Biochemist: The target is YhbY, a ribosome assembly RNA-binding protein from Lactobacillaceae: MQLTGKQKRYLRSQANTLSPIFSVGKNGLTQNWVDEIVLALAKRELVKISLQQSADETAKEVADFIEAHSDITVAQTIGRTVVLYLPAKEDKYKKISLDLAKI

The starting binder is a nanobody, numbered sequentially along its chain: EVQLVESGGGLVQPGGSLRLSCAASGFTFEISIISWVRQAPGKGLEWIGRIMILDYTKYNPSLKSLVTISRDNSKNTLYLQMNSLRAEDTATYYCAKAADRPKPSYRYLYFDYWGQGTTVTVSS

Backbone model:
């Protein structure tokens, strides 16, 4: 999904108050882990993940893996955090995606 | 054992439409990433698009307006709908299942199981 610069700035502003709910640690990246993130995004539309010090991957490698193995859009990588966006399919969970459509 | 069997290919006139099927077995179909890929005669592979858990889809931007990927989980069958076909769409079309683990590059899917392909010929 391609986002405009204005849309990306909006996602980053919404992410500022989020605490990470997923992390990358010693066990690395798997499709099962990405699938869990997709299931969360289907209801939340925006989540933040963190890389633990034990993680061997960089934030860019994590972002690349997520984008290659899903339809998730990486909205931001800063330090050891990654902000992820996926529009919900069910109308009752569409909040941020509705805001983005107006921008 | 994982099996993927494409069908629905054949001869179609320019401007026509065609729906391809991919019958799948031997894996958890509804959560797997499955792609459509094509190969025109004498050309390399071209990724068309994929479907994943909750039926999220992603398409090759150059083909996005011409194709639709869907699936019926009750039949373990993936579909590729193609519209407004042109001679350059002549190719062998494959479905392929993505591997569950990354390969050396994190930037690309690796496909570990492929069907035999179904041939589409667009000719007047």
């Amino acid at each position: 999904m391609q986002l405009t610069g204005k849309q990306k700035r909006y996602l980053r502003s919404q992410a500022n108050t989020l605490s990470p709910i997923f992390s990358v640690g010693k066990n690395g990246l798997t499709q099962n882990w990405v699938d869990e993130i997709v299931l969360a995004l289907a209801k939340r539309e925006l989540v933040k993940i963190s890389l633990q010090q034990s993680a061997d991957e960089t934030a860019k490698e994590v972002a690349d893996f997520i984008e290659a193995h899903s339809d998730i859009t990486v909205a931001q990588t800063i330090g050891r955090t990654v902000v992820l966006y996926l529009p919900a399919k069910e109308d009752k969970y569409k909040k941020i995606s509705l805001d983005l459509a107006k921008i | 054992e994982v099996q993927l069997v494409e069908s629905g290919g054949g001869l179609v006139q320019p401007g026509g439409s065609l729906r391809l099927s991919c019958a799948a077995s031997g894996f958890t179909f509804e959560i797997s990433i499955i792609s459509w890929v094509r190969q025109a005669p004498g050309k390399g592979l071209e990724w068309i698009g994929r479907i994943m858990i909750l039926d999220y889809t992603k398409y090759n931007p150059s083909l996005k307006s011409l194709v639709t990927i869907s699936r019926d989980n009750s039949k373990n069958t993936l579909y590729l709908q193609m519209n407004s076909l042109r001679a350059e769409d002549t190719a062998t079309y494959y479905c392929a299942k993505a591997a569950d683990r990354p390969k050396p590059s994190y930037r690309y899917l690796y496909f570990d199981y492929w069907g035999q392909g179904t041939t589409v010929t667009v000719s007047s």

Where does it sit?

Structural biologist: All structures and binding outcomes here are predictions, untested by experiment. The binder's CDR2 loop covers target Val38 and Leu39 and the target loops around Asp71 and Lys89. Its CDR3 lies along the target helix carrying Glu61, Phe65 and His69.

Biochemist: Take Arg50Lys, Met52Thr and Leu109Ile. Arg50 hydrogen-bonds to the target backbone at Ala68 and Ser70 and pairs with Asp71; Met52 touches target Val38 and Ser70, and Leu109 target Ala68 and His69. Does this candidate hurt or help?

Structural biologist: It hurts predicted binding badly. No reliable binding arrangement emerges, so I can't single out a substitution.

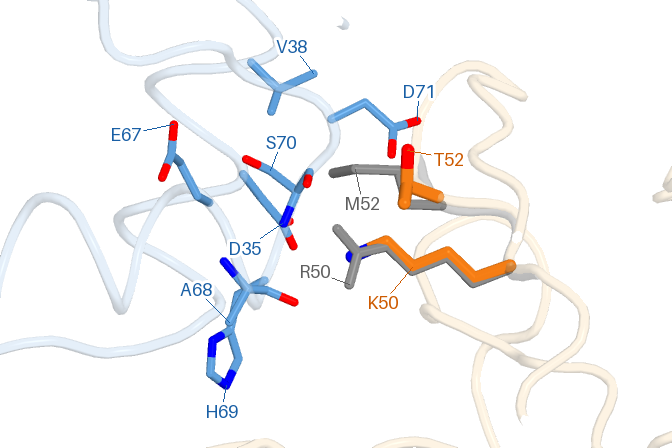
Arg50Lys and Met52Thr overlaid on the earlier pose, with old side chains gray, new ones orange, and target residues, including Val38 and Asp71, blue. These views use one predicted model apiece and draw its polar contacts as dashes; the text goes by what most predictions agree on, which may be fewer bonds.

Biochemist: Lys58 grazes target Glu67, Ser70 and Asp71, and Tyr108 brushes target Ala68 and His69. Would Lys58His with Tyr108His bind any differently?

Structural biologist: Yes, far more weakly in the prediction, with no dependable placement. Such faint original contacts don't explain the loss.

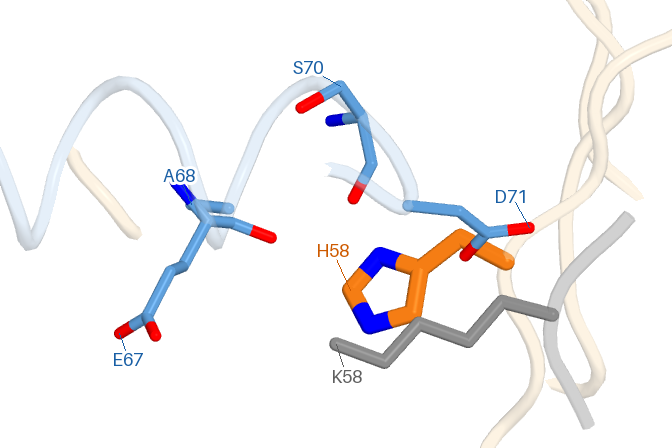
Lys58His beside target Glu67, Ser70 and Asp71.

Biochemist: Asp100 and Tyr106 form backbone hydrogen bonds with target Gln31 and Phe65, respectively. The tyrosine also lies against target Leu29, Glu57, Glu61 and Phe65. What's the outcome of Asp100Pro with Tyr106Ser?

Structural biologist: A large predicted reduction, leaving the complex uncertain. Proline restricts the backbone and serine removes an aromatic surface; either might unsettle CDR3.

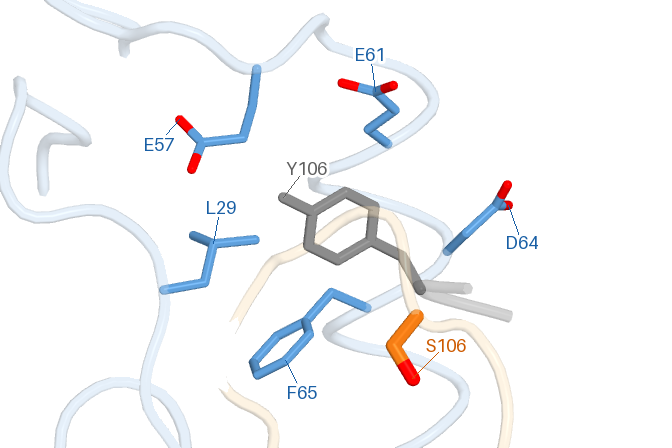
Tyr106Ser near target Leu29, Glu61 and Phe65.

Biochemist: Arg50Leu alone replaces the arginine that pairs with target Asp71. Does that variant bind more tightly than the start?

Structural biologist: Yes, it is predicted to, and it becomes the current lead. Leu50 makes no lasting contact, but binder Lys58 gains a hydrogen bond to the backbone of target Glu67. The arginine's salt bridge appears dispensable.

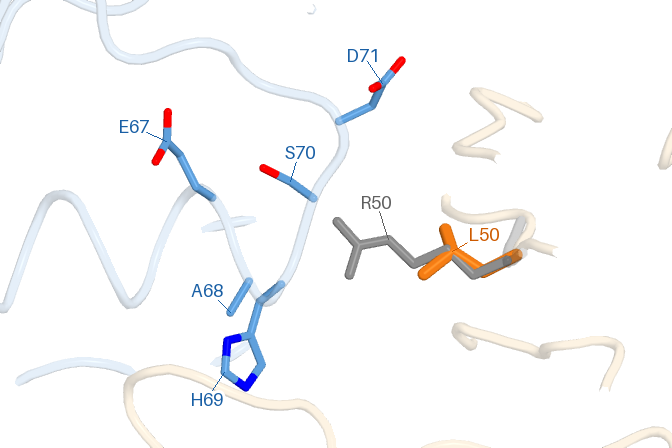
Arg50Leu near target Ala68, Ser70 and Asp71.

Biochemist: Now Leu50Arg, Tyr56Arg and Tyr106Ile. Leu50 sits free, while Tyr56 touches target Val38, Leu86 and Lys89 and hydrogen-bonds to Pro87's backbone. Tyr106 meets target Leu29 and Phe65. Is the binder improved?

Structural biologist: It appears so in the prediction, and all three carry forward. Arg50 regains its hydrogen bonds. Arg56 keeps the bond to target Pro87 and adds a salt bridge to target Asp71, despite approaching the target's positive Lys89. Ile106 rests on target Glu61 and Phe65. Binder Pro104 replaces Pro102 against that phenylalanine, and Ser105 gains a backbone hydrogen bond to target His69. Charge pairing and a reseated CDR3 may both contribute.

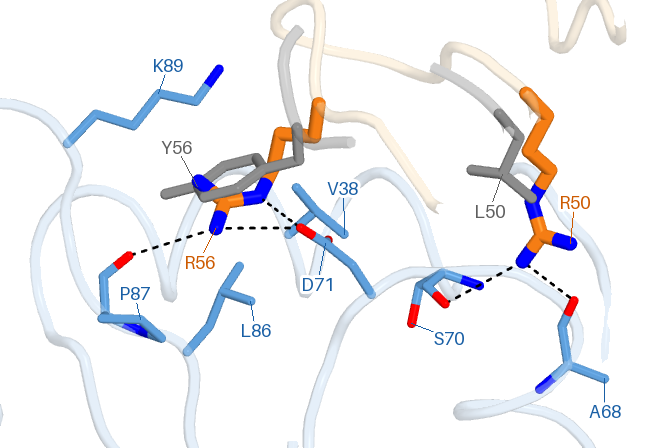
Tyr56Arg and Leu50Arg with target Ala68, Asp71, Pro87 and Lys89.

Biochemist: With Ile106 against target Glu61 and Phe65, does Ile106Leu hurt or help?

Structural biologist: It hurts modelled binding greatly. Leucine keeps only target Glu61, and the binder's Pro104 and Ser105 contacts vanish too. The side chains are isomers, so shape probably matters: branching next to the backbone may support this loop arrangement.

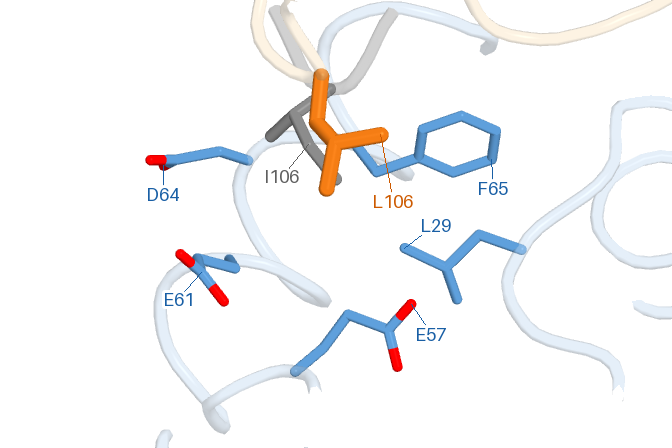
Ile106Leu beside target Glu61 and Phe65.

Biochemist: Ile31 skims target Asp35, and Leu109 leans on target His69. Would Ile31Thr with Leu109Ile change binding?

Structural biologist: Yes, it is predicted to strengthen, making this the current lead. Thr31 has no persistent contact, and Ile109 stays on target His69. The hydrogen bond to target Ser70's backbone passes from binder Arg50 to Lys58. That suggests a subtle repositioning, which either substitution could cause.

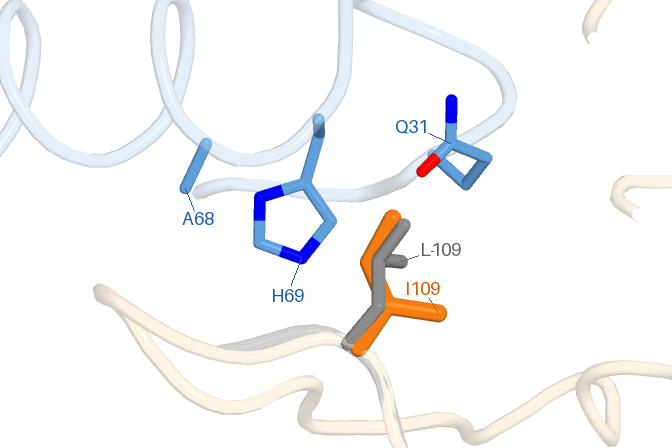
Leu109Ile near target Gln31, Ala68 and His69.

Biochemist: Met52 rests on target Ser70 and Asp71, Arg107 forms a salt bridge with target Asp64, and Tyr108 hardly reaches the target. What comes of Met52Tyr, Arg107Val and Tyr108Met?

Structural biologist: A steep reduction in predicted binding, with no convincing complex. Crowding by the new tyrosine or loss of the salt bridge could be responsible.

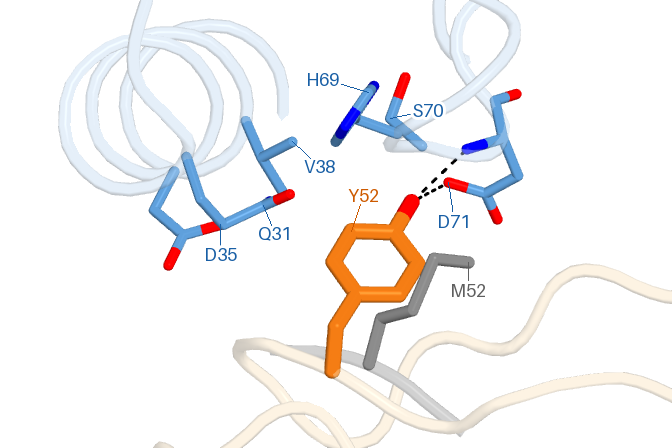
Met52Tyr near target Val38, Ser70 and Asp71.

Biochemist: Arg50 bonds to target Ala68's backbone, Thr57 grazes target Asp71, and Ile106 meets target Glu61 and Phe65. Does a candidate with Arg50Gln, Thr57His and Ile106Phe bind more tightly?

Structural biologist: No, computed binding is much weaker. Gln50 and His57 make only glancing contact. Phe106 recovers the starting tyrosine's contacts, and binder Pro102 returns to target Phe65 while the Pro104 and Ser105 contacts disappear. An aromatic ring here seems to favor the earlier loop arrangement, though the other substitutions may share the blame.

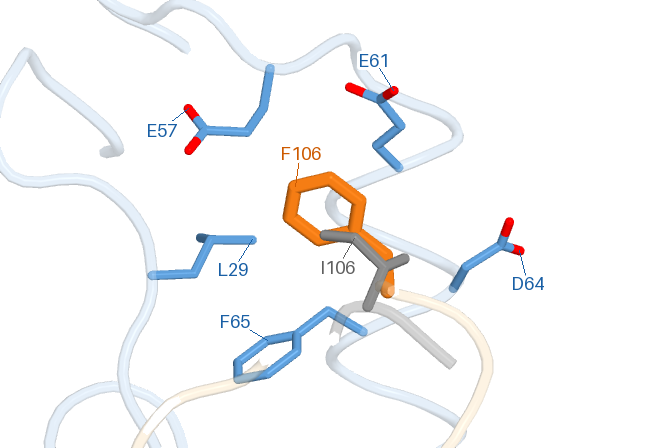
Ile106Phe with target Leu29, Glu57, Glu61 and Phe65.

Biochemist: Is the binder improved by Arg50Ser, Pro104Thr and Arg107Glu? The existing residues engage target Ala68, Phe65 and Asp64, respectively.

Structural biologist: It appears not; predicted binding worsens sharply, and the placement is unresolved. Glutamate might repel target Asp64, and losing proline might loosen CDR3, but neither effect is isolated.

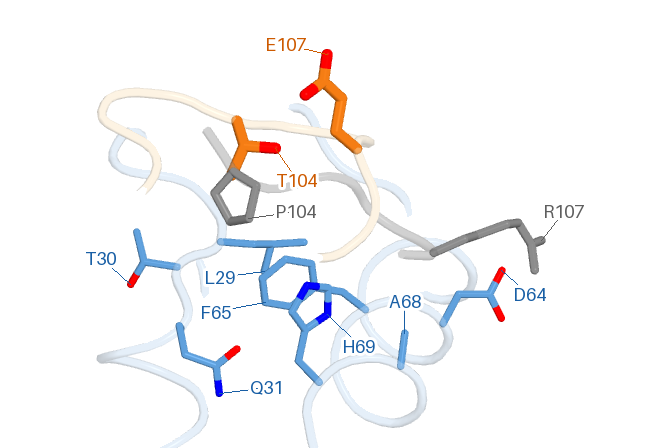
Pro104Thr and Arg107Glu overlaid on the earlier pose, near target Asp64 and Phe65.

Biochemist: Ile33 touches target Gln31, and Pro104 target Phe65. Does Ile33Gly with Pro104Val hurt or help?

Structural biologist: It hurts severely in the prediction. Neither new residue holds a contact, and binder Lys103 takes over at target Phe65. Binder Leu54 and Asp55 also lose their backbone hydrogen bonds to target Lys89, so the disturbance seems to spread into CDR2.

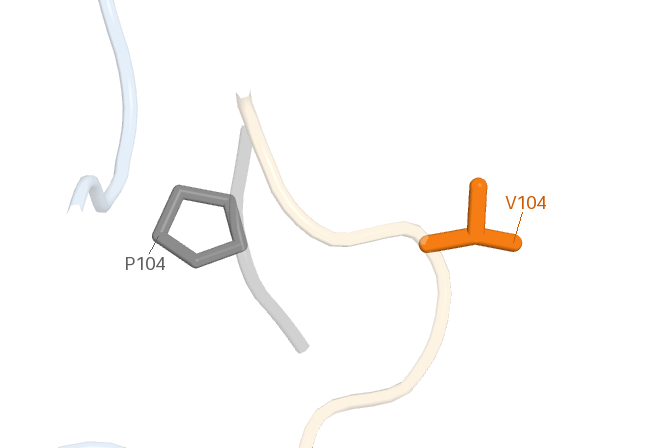
Pro104Val with the old binder overlaid on the new pose, and no target residue near enough to draw.

Biochemist: Arg56 engages target Asp71, Leu86, Pro87 and Lys89, while Pro102 just brushes target Thr30. Would Arg56Pro with Pro102Asn bind differently from the current lead?

Structural biologist: Yes, it is expected to bind far more weakly, and no clear pose emerges. Proline cannot supply arginine's reach, charge or hydrogen bonding, which is a plausible cause.

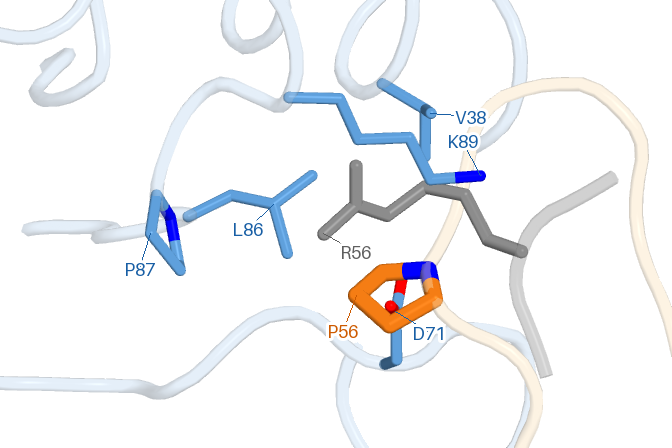
Arg56Pro overlaid on the earlier pose, near target Asp71, Pro87 and Lys89.

Biochemist: What's the outcome of Ile106Ser alone, at the contact with target Glu61 and Phe65?

Structural biologist: A large predicted reduction. Serine only skims target Phe65 and His69. The binder's Pro104 and Ser105 contacts go, as does Lys58's bond to target Ser70. A small polar side chain probably cannot brace the loop against the helix.

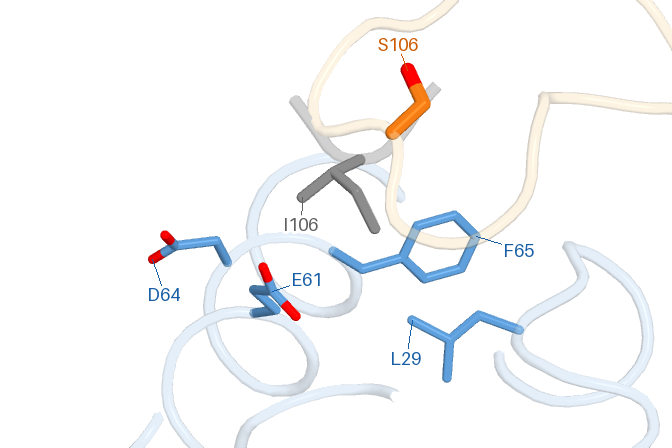
Ile106Ser beside target Glu61 and Phe65.

Biochemist: Ile53 nestles against target Asp35, Val38 and Leu39, Arg107 pairs with target Asp64, and Ile109 touches target His69. Do Ile53Trp, Arg107Tyr and Ile109Phe together give tighter binding?

Structural biologist: No, modelled binding is far weaker, without a trustworthy pose. The aromatic rings may be too bulky, and tyrosine cannot keep the salt bridge.

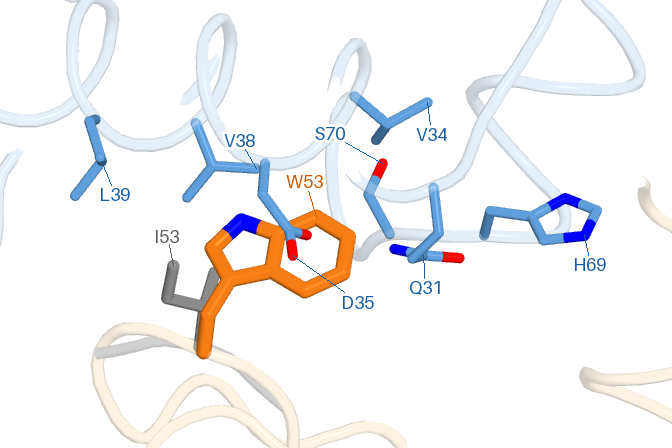
Ile53Trp overlaid on the earlier pose, near target Asp35, Val38 and Leu39.

Biochemist: Thr57 lightly meets target Asp71, and Ile109 rests on target His69. Is the binder improved by Thr57Ile with Ile109Leu?

Structural biologist: Apparently not; predicted binding worsens greatly, though both positions keep those contacts. The bond to target Ser70 returns from binder Lys58 to Arg50, and Arg107 loses its packing against target Asp64. Earlier leads tolerate Leu109, and these small shifts don't fully explain the drop.

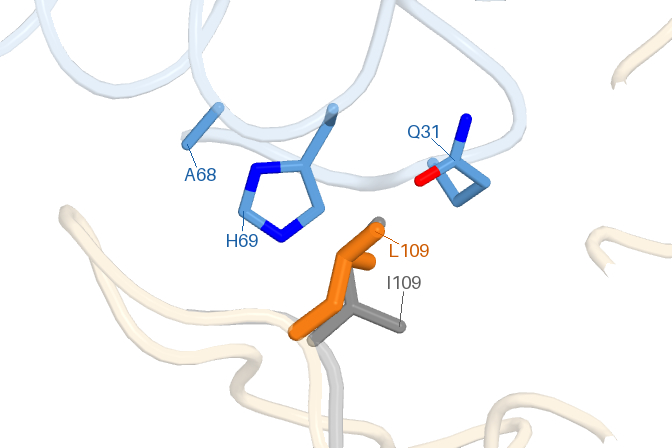
Ile109Leu near target Gln31, Ala68 and His69.

Biochemist: Arg56 and Arg107 form salt bridges with target Asp71 and Asp64. Does Arg56Gln with Arg107Ile hurt or help?

Structural biologist: It hurts predicted binding heavily, leaving no reliable complex. Removing both positive partners of those aspartates is the likely reason, though their separate contributions are unknown.

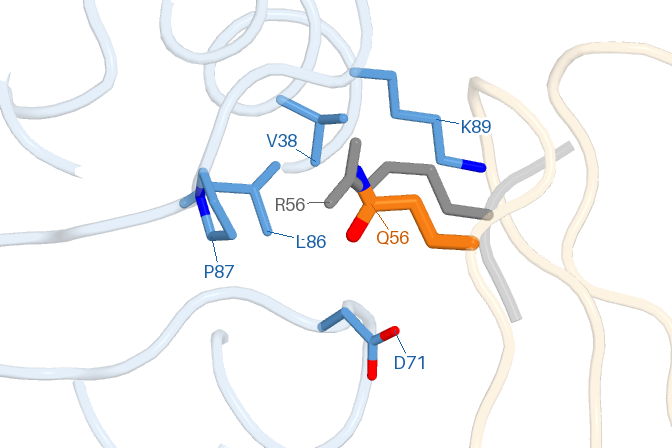
Arg56Gln near target Asp71, Leu86 and Pro87.

Biochemist: Which design is best overall?

Structural biologist: The one carrying Ile31Thr, Tyr56Arg, Tyr106Ile and Leu109Ile, with a confidently modelled interface and far better predicted binding than the start: EVQLVESGGGLVQPGGSLRLSCAASGFTFETSIISWVRQAPGKGLEWIGRIMILDRTKYNPSLKSLVTISRDNSKNTLYLQMNSLRAEDTATYYCAKAADRPKPSIRYIYFDYWGQGTTVTVSS

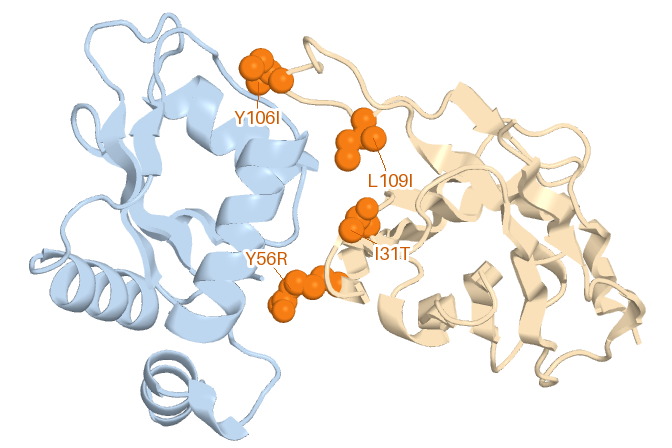
The final complex, with the target pale blue, the binder pale orange, and side chains that differ from the start as orange spheres.

Biochemist: So what does this target want from a binder?

Structural biologist: The predictions favor compact hydrophobic contacts flanked by positive charges. In CDR2, that means Ile53 and Leu54 around target Leu39, Met52 against target Ser70, Arg56 pairing with target Asp71, and Lys58 bonding to the target backbone. Arg50 appears replaceable, at least by leucine in the starting design.

In CDR3, they favor Ile106 and Pro104 on target Phe65, Ser105's backbone and Ile109 at target His69, and Arg107 opposite target Asp64. The evidence is clearest for isoleucine at 106, where leucine or serine alone is very costly. More tentatively, since these substitutions come in groups, the predictions argue against removing the charges at 56 and 107, replacing Pro104, or putting bulky aromatics at 52, 53 and 109.